# Minibinder design against an Asteraceae pectinesterase inhibitor domain

The site on this target, a pectinesterase inhibitor domain-containing protein from the Asteraceae, is a helical surface where charged side chains lie close to nonpolar ones. A binder has to displace water from the nonpolar parts without leaving a buried charge short of a partner. All structures and outcomes here were computed from models of the interface, and none was measured.

Target sequence: MVMADRKLIESTCKATPSYNLCLTTLLSNPKSSSGDVSDLGLIMVGATRVKATQAIQHIKSLYRSHPELRRSLSECAQMYIAVVKADVPSAIQALDGGQPKFAEDGMADTAVEAQACERSFSGGGAHKSPVTLTEMNKGVENTANVARAIIRMLL

Starting binder, 77 residues: DDFFFFADDDFGSPSGSGTRLEFSLAFSSLFQAVMNGELTREEALEALREILEEFGSSPDLTDVQRKRLDRLREELQ

In silico complex, binder last:
Amino acid sequence: MVMADRKLIESTCKATPSYNLCLTTLLSNPKSSSGDVSDLGLIMVGATRVKATQAIQHIKSLYRSHPELRRSLSECAQMYIAVVKADVPSAIQALDGGQPKFAEDGMADTAVEAQACERSFSGGGAHKSPVTLTEMNKGVENTANVARAIIRMLL
Amino acid sequence: DDFFFFADDDFGSPSGSGTRLEFSLAFSSLFQAVMNGELTREEALEALREILEEFGSSPDLTDVQRKRLDRLREELQ
């Protein structure tokens, strides 16, 4: 069991594709200071859930104000519902059950769902995703990929 | 406000995202039941077979989702 809180967080985040996102997220959560790598993975999975939930709330607002985007926004909502209701819960249970390969798969699918939301605006016509939603999609994808890199350390 | 509001706006054939949502919910439910010891190995394999019959040939399933199915099948065998 690793007890060196700051050094563990820094070395863990160096192994991810986004050091600063990883570091900021983990240092802002007080549980990181007493956790092992599995706990750091769980914290990053939780951060991904928070970002996906925020994206759902933003999609609801855009749905009301942008009727021309409703098809793409509905697809995005379904994708983020899959993240919040399925991918994240299964990743948490997989980490708690000592099955990190299934947790990585759940977060990989989360990254794919965020990418698919962004692409839903291209495939349905000429409408571009609102800039604020594009930023949220990138945030979810990046956070999911940081979680994946941490989880890979447990394989 | 509740997530089902968006589902009620469905106007016909589901898009590819609807199939991925249905898969994700079915897979997550099976995985949780397996991890919680709620199914025998035989029950879990039968449930997995049903998921494979419904979704396994769908062009809408992602490569990641197919890998998840394969990995669970291997774990249960």

Each round mutated the parent sequence, meaning the best design so far, and was compared with it. Mutated positions always belong to the binder.

## Helix 1 and its neighbours in the interface

Round 1 changed R to Y at position 20, L to I at 21 and F to V at 31. R20 had formed a salt bridge with target E113, L21 had rested on target Q78, I81 and A82, and F31 had covered target S90, A94 and F102. The parent was predicted to be by far the better binder and was retained. The variant could not be placed reliably, so its contacts were unknown.

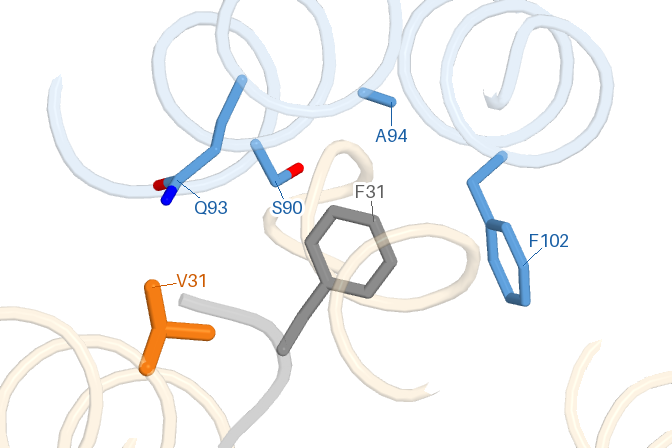
F to V at position 31, overlaid on the parent's pose near target S90, Q93, A94 and F102, with the old side chain gray, the new one orange and target residues blue. Dashes in these pictures mark polar contacts in a single prediction; the text counts only contacts that most of the models share.

Round 2 changed only F to L at position 31, the ring over target S90, A94 and F102. The predicted outcome was a complex about as stable as before, and F31 stayed. Leucine kept only the F102 contact, and binder M35 now reached F102 too while leaving target G97. A smaller hydrophobe apparently sufficed.

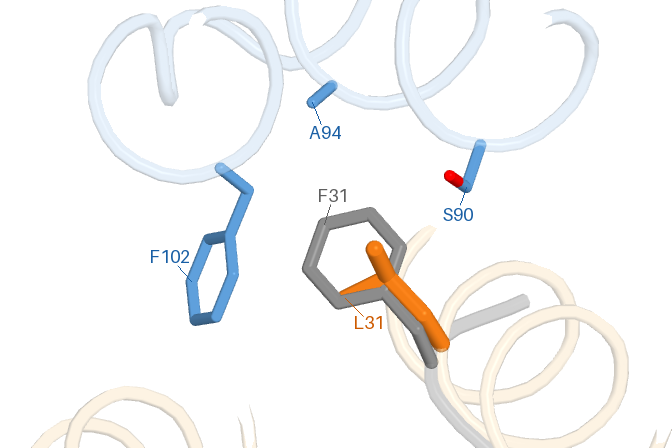
F to L at position 31, beside target S90, A94 and F102.

Round 3 combined S to F at position 28, F to Y at 31 and Q to D at 65. Besides the F31 patch, this involved hydrogen bonds from S28 to the backbone of target A86 and from Q65 to target D109. Following these mutations, predicted binding was much weaker, and they were dropped. No dependable pose emerged; crowding at 28 and repulsion between acids at 65 were both plausible.

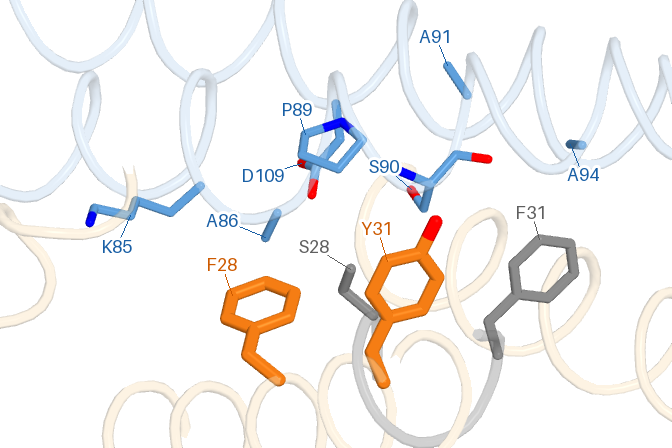
S to F at position 28 and F to Y at 31, overlaid on the parent's pose near target A86, S90 and A94.

Round 4 changed Q to E at position 65, R to F at 71 and E to D at 75. Q65 had bonded to target D109, R71 had paired with target D105, and binder E75 had paired with target K101 while touching Q99 and F102. I'd call the set a heavy loss for predicted binding, and it was discarded. Its pose was unresolved, but removing a cation and adding an acid probably suited the target's aspartates poorly.

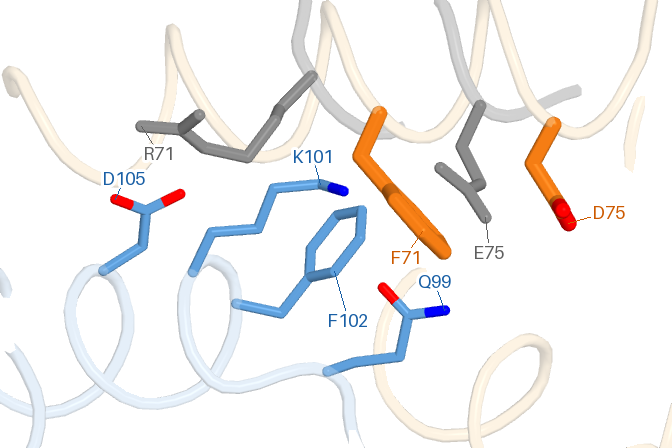
R to F at position 71 and E to D at 75, overlaid on the parent's pose near target Q99, K101, F102 and D105.

Round 5 made L to I at position 21 alone, against target Q78, I81 and A82. The computed verdict on binding was strongly unfavorable, so L21 stayed. No credible complex was found. Isoleucine branches closer to the backbone and may have fitted the patch or the helix badly. This mutation alone could have accounted for round 1.

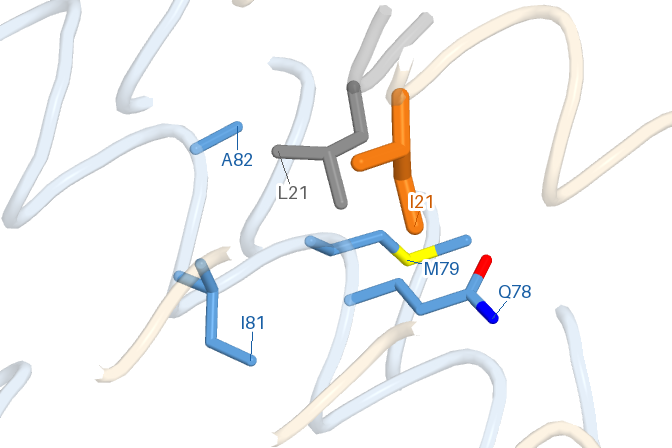
L to I at position 21, overlaid on the parent's pose near target Q78, M79, I81 and A82.

## Helix 3 and the N-terminal loop

Round 6 changed F to T at position 6, Q to H at 65 and R to L at 68. F6 had touched target K60, Y63 and A77, Q65 had bonded to target D109, and R68 had bridged target D87 and D109 while bonding to S90. The parent was expected to outperform this variant widely and was kept. The pose was uncertain; losing the R68 network was a likely, though unisolated, cause.

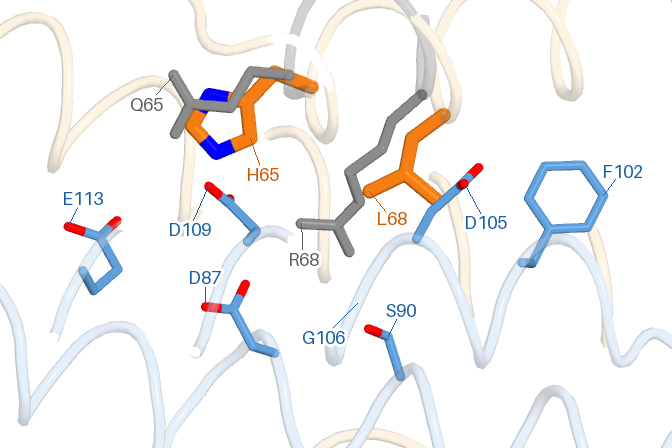
R to L at position 68 and Q to H at 65, overlaid on the parent's pose near target D87, S90, D105 and D109.

Round 7 changed S to D at position 15, R to N at 20 and R to V at 71. S15 had grazed target E75 and Q78, while the arginines had paired with target E113 and D105, respectively. The modelled outcome was severe destabilization, and nothing was carried forward. No placement was trustworthy, perhaps because every mutation made the binder more negative opposite target acids.

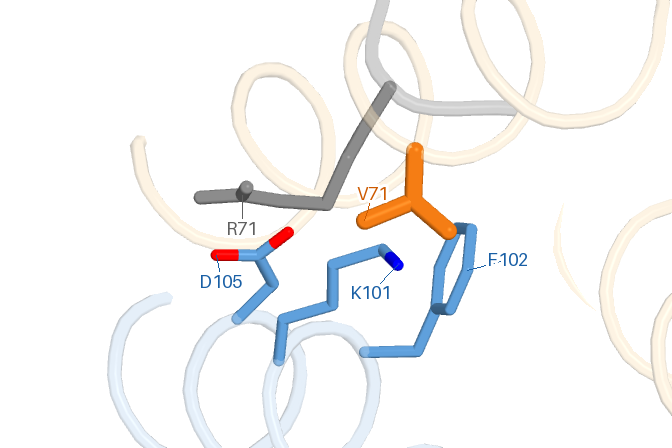
R to V at position 71, overlaid on the parent's pose near target K101, F102 and D105.

Round 8 changed F to W at position 3, L to M at 72 and E to D at 75. F3 had leaned on target K85, L72 on target F102, and binder E75 on target Q99, K101 and F102. After these mutations the binder was predicted to bind far more weakly, and the parent stood. Without a reliable pose, even these conservative mutations left no contacts to explain the loss.

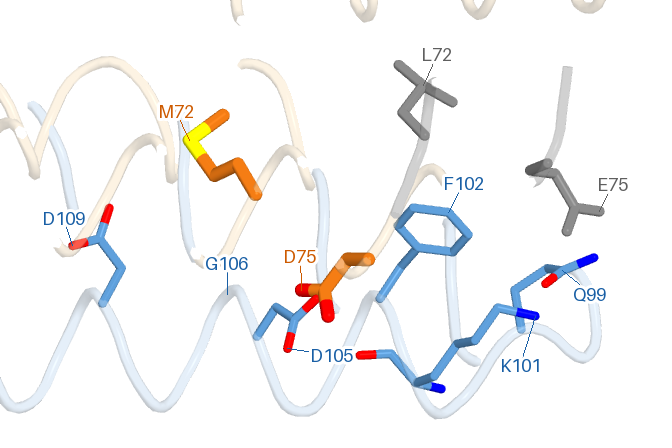
E to D at position 75 and L to M at 72, overlaid on the parent's pose near target Q99, K101 and F102.

Round 9 changed E to Y at position 75, where glutamate had a salt bridge to target K101, a hydrogen bond to Q99 and contact with F102. I'd call this a winner for predicted binding, and it became the parent sequence. Tyrosine lay against Q99 and F102. Covering that surface was apparently worth more than the salt bridge, even with binder R71 now near the like charge of K101.

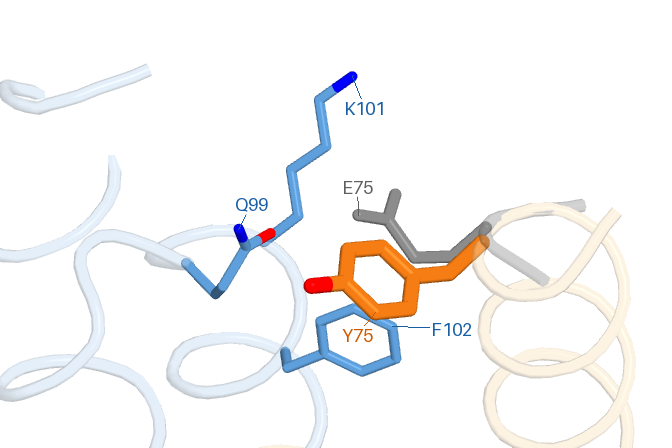
E to Y at position 75, beside target Q99, K101 and F102.

Round 10 changed Y to L at position 75, replacing the ring on target Q99 and F102. Evaluated for predicted binding, it was about neutral, and Y75 remained. Leucine kept only the F102 contact, which binder F27 also gained. This suggested that nonpolar bulk mattered more than aromaticity.

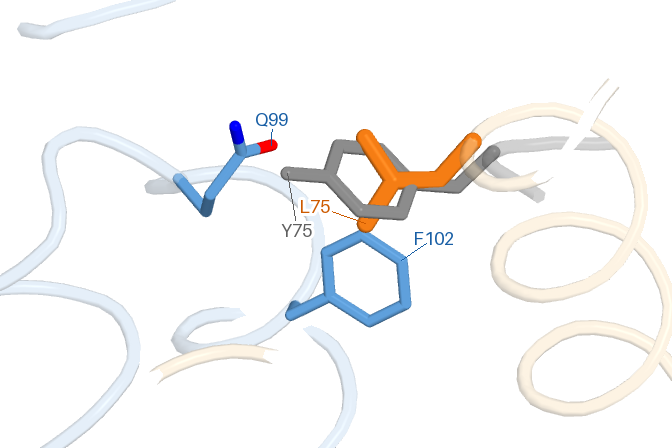
Y to L at position 75, beside target Q99 and F102.

Round 11 changed F to L at position 5, which in this parent touched target K60. The variant was predicted to roughly match the parent, which was kept. Leucine made no lasting contact, so the ring had probably contributed little.

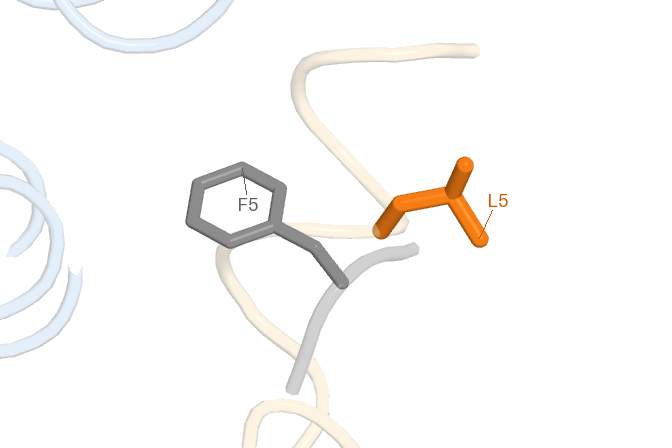
F to L at position 5, with the old binder overlaid on the new pose and no target residue close enough to draw.

## The acidic patch and surrounding contacts

Round 12 changed F to Y at position 3, S to A at 17 and K to R at 67. F3 had by now only brushed target I81, S17 had touched target E75, Q78 and M79 with a hydrogen bond to Q78, and K67 had no steady partner. The predicted outcome was a more stable complex, and all three entered the parent sequence. Y3 skimmed target K60, A17 kept serine's neighbours without the hydrogen bond, and R67 paired with target D105 despite lying near target R148. That salt bridge was a plausible source of the gain, but was never tested alone.

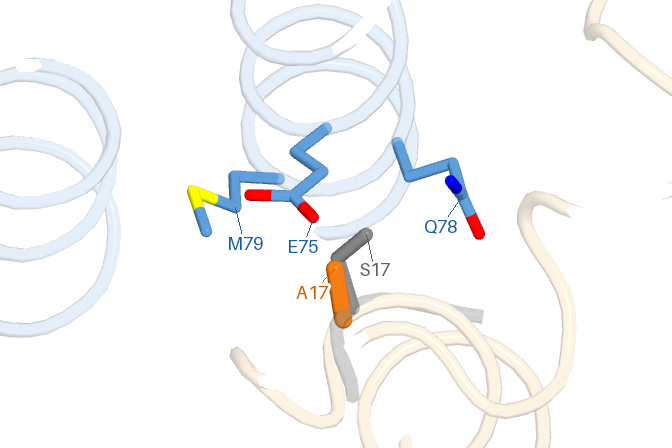
S to A at position 17, beside target E75, Q78 and M79.

Round 13 changed F to S at position 6, R to V at 20 and R to H at 68. F6 had rested on target S74 and A77, R20 had paired with target E113, and R68 with target D87 and D109. Following these mutations, predicted binding fell sharply, and they were rejected. S6 lost touch with the target, V20 met target M79 and E113, and H68 touched target D105 and hydrogen-bonded to D109. These contacts probably could not replace the lost salt bridges and ring.

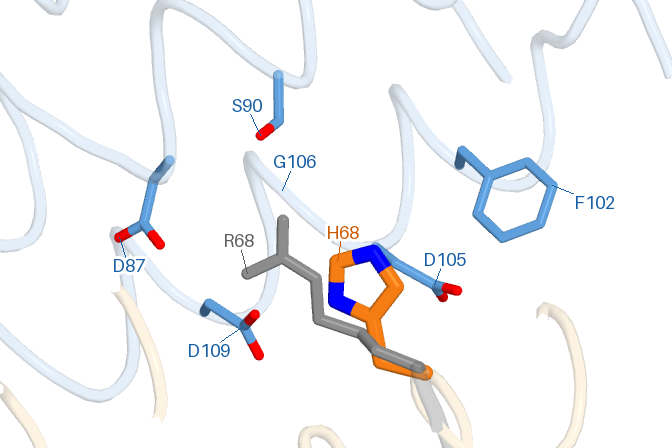
R to H at position 68, among target D87, S90, D105 and D109.

Round 14 changed S to R at position 15, M to Q at 35 and L to V at 72. S15 had hydrogen-bonded to target E75, M35 had touched target Q99, and L72 target F102. I'd call this a large setback for predicted binding, and the parent stayed. No convincing pose was available to show which mutation was responsible.

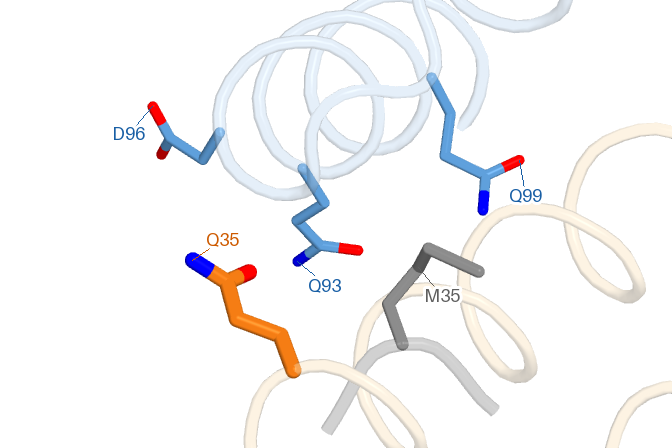
M to Q at position 35, near target Q93, D96 and Q99.

Round 15 made L to R at position 72 alone, opposite target F102. The computed assessment of binding was strongly unfavorable, and L72 was retained. The complex could not be modelled reliably. Arginine likely brought charge into a spot that needed nonpolar packing, despite target D105 nearby.

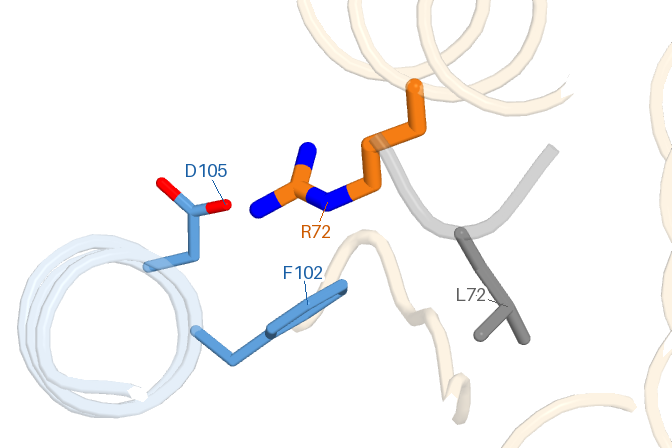
L to R at position 72, overlaid on the parent's pose near target F102 and D105.

Round 16 changed D to T at position 1, Q to F at 65 and L to V at 72. D1 had a backbone hydrogen bond with target K60, Q65 had bonded to target D109, and L72 had touched target F102. The parent was predicted to be the better binder and remained. The pose shifted: T1 and binder F6 lost their contacts, F65 met D109 without a hydrogen bond, and V72 still reached F102. The lost hydrogen bonds and loop packing may both have contributed.

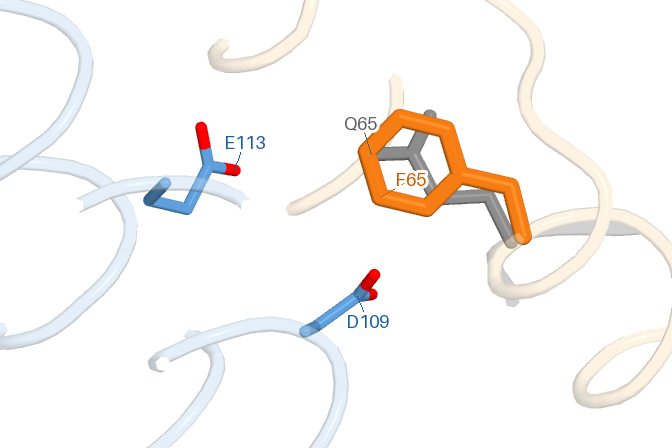
Q to F at position 65, near target D109 and E113.

Round 17 changed S to T at position 15, the hydrogen-bond partner of target E75. The modelled outcome was essentially unchanged stability, so S15 stayed. Threonine kept the bond and also touched target M79 and S120, while binder D2 paired with target K60 and A17 left target Q78. The added contacts brought no evident advantage.

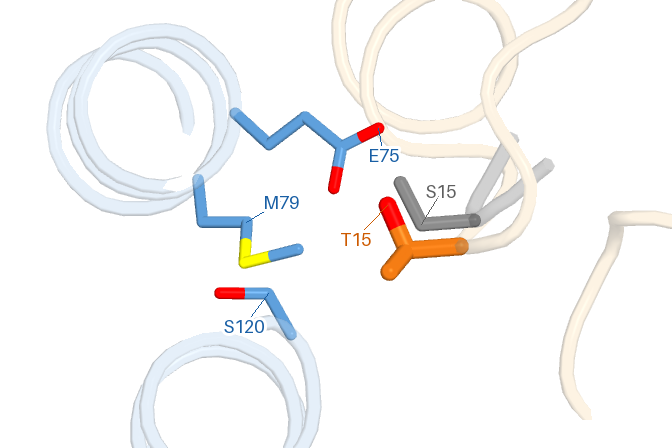
S to T at position 15, beside target E75, M79 and S120.

## What the target wants from a binder

The best design came from round 12 and was predicted to bind better than the start. It carried F to Y at position 3, S to A at 17, K to R at 67 and E to Y at 75.

Final binder: DDYFFFADDDFGSPSGAGTRLEFSLAFSSLFQAVMNGELTREEALEALREILEEFGSSPDLTDVQRRRLDRLREYLQ

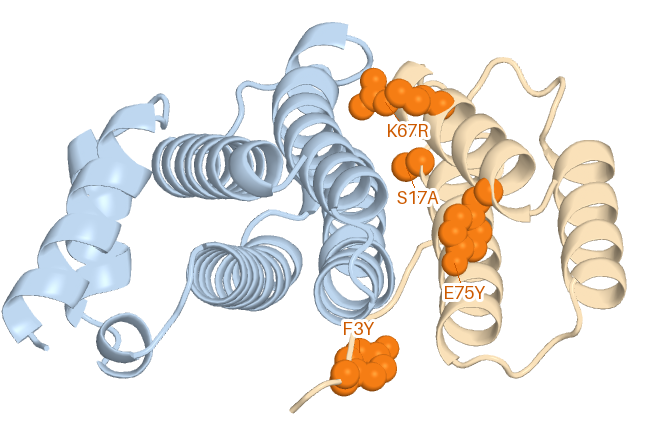
The final complex, with the target pale blue, the binder pale orange and side chains that differ from the start as orange spheres.

The predictions favored nonpolar cover around target F102, from F or L at binder position 31, L at 72 and Y or L at 75. They also favored leucine at 21 against target Q78, I81 and A82. The clearest things to avoid were isoleucine at 21 and arginine at 72, each severely damaging alone in the models.

Around target D87, D105, D109 and E113, the predictions favored arginines at binder positions 20, 67, 68 and 71, with a hydrogen-bonding glutamine at 65 and a small serine at 28 beside target A86. Variants that removed those arginines or put an acid at 65 fared much worse, though this evidence all came from combined mutations. The loops offered some freedom, accepting F or L at position 5 and S or T at 15.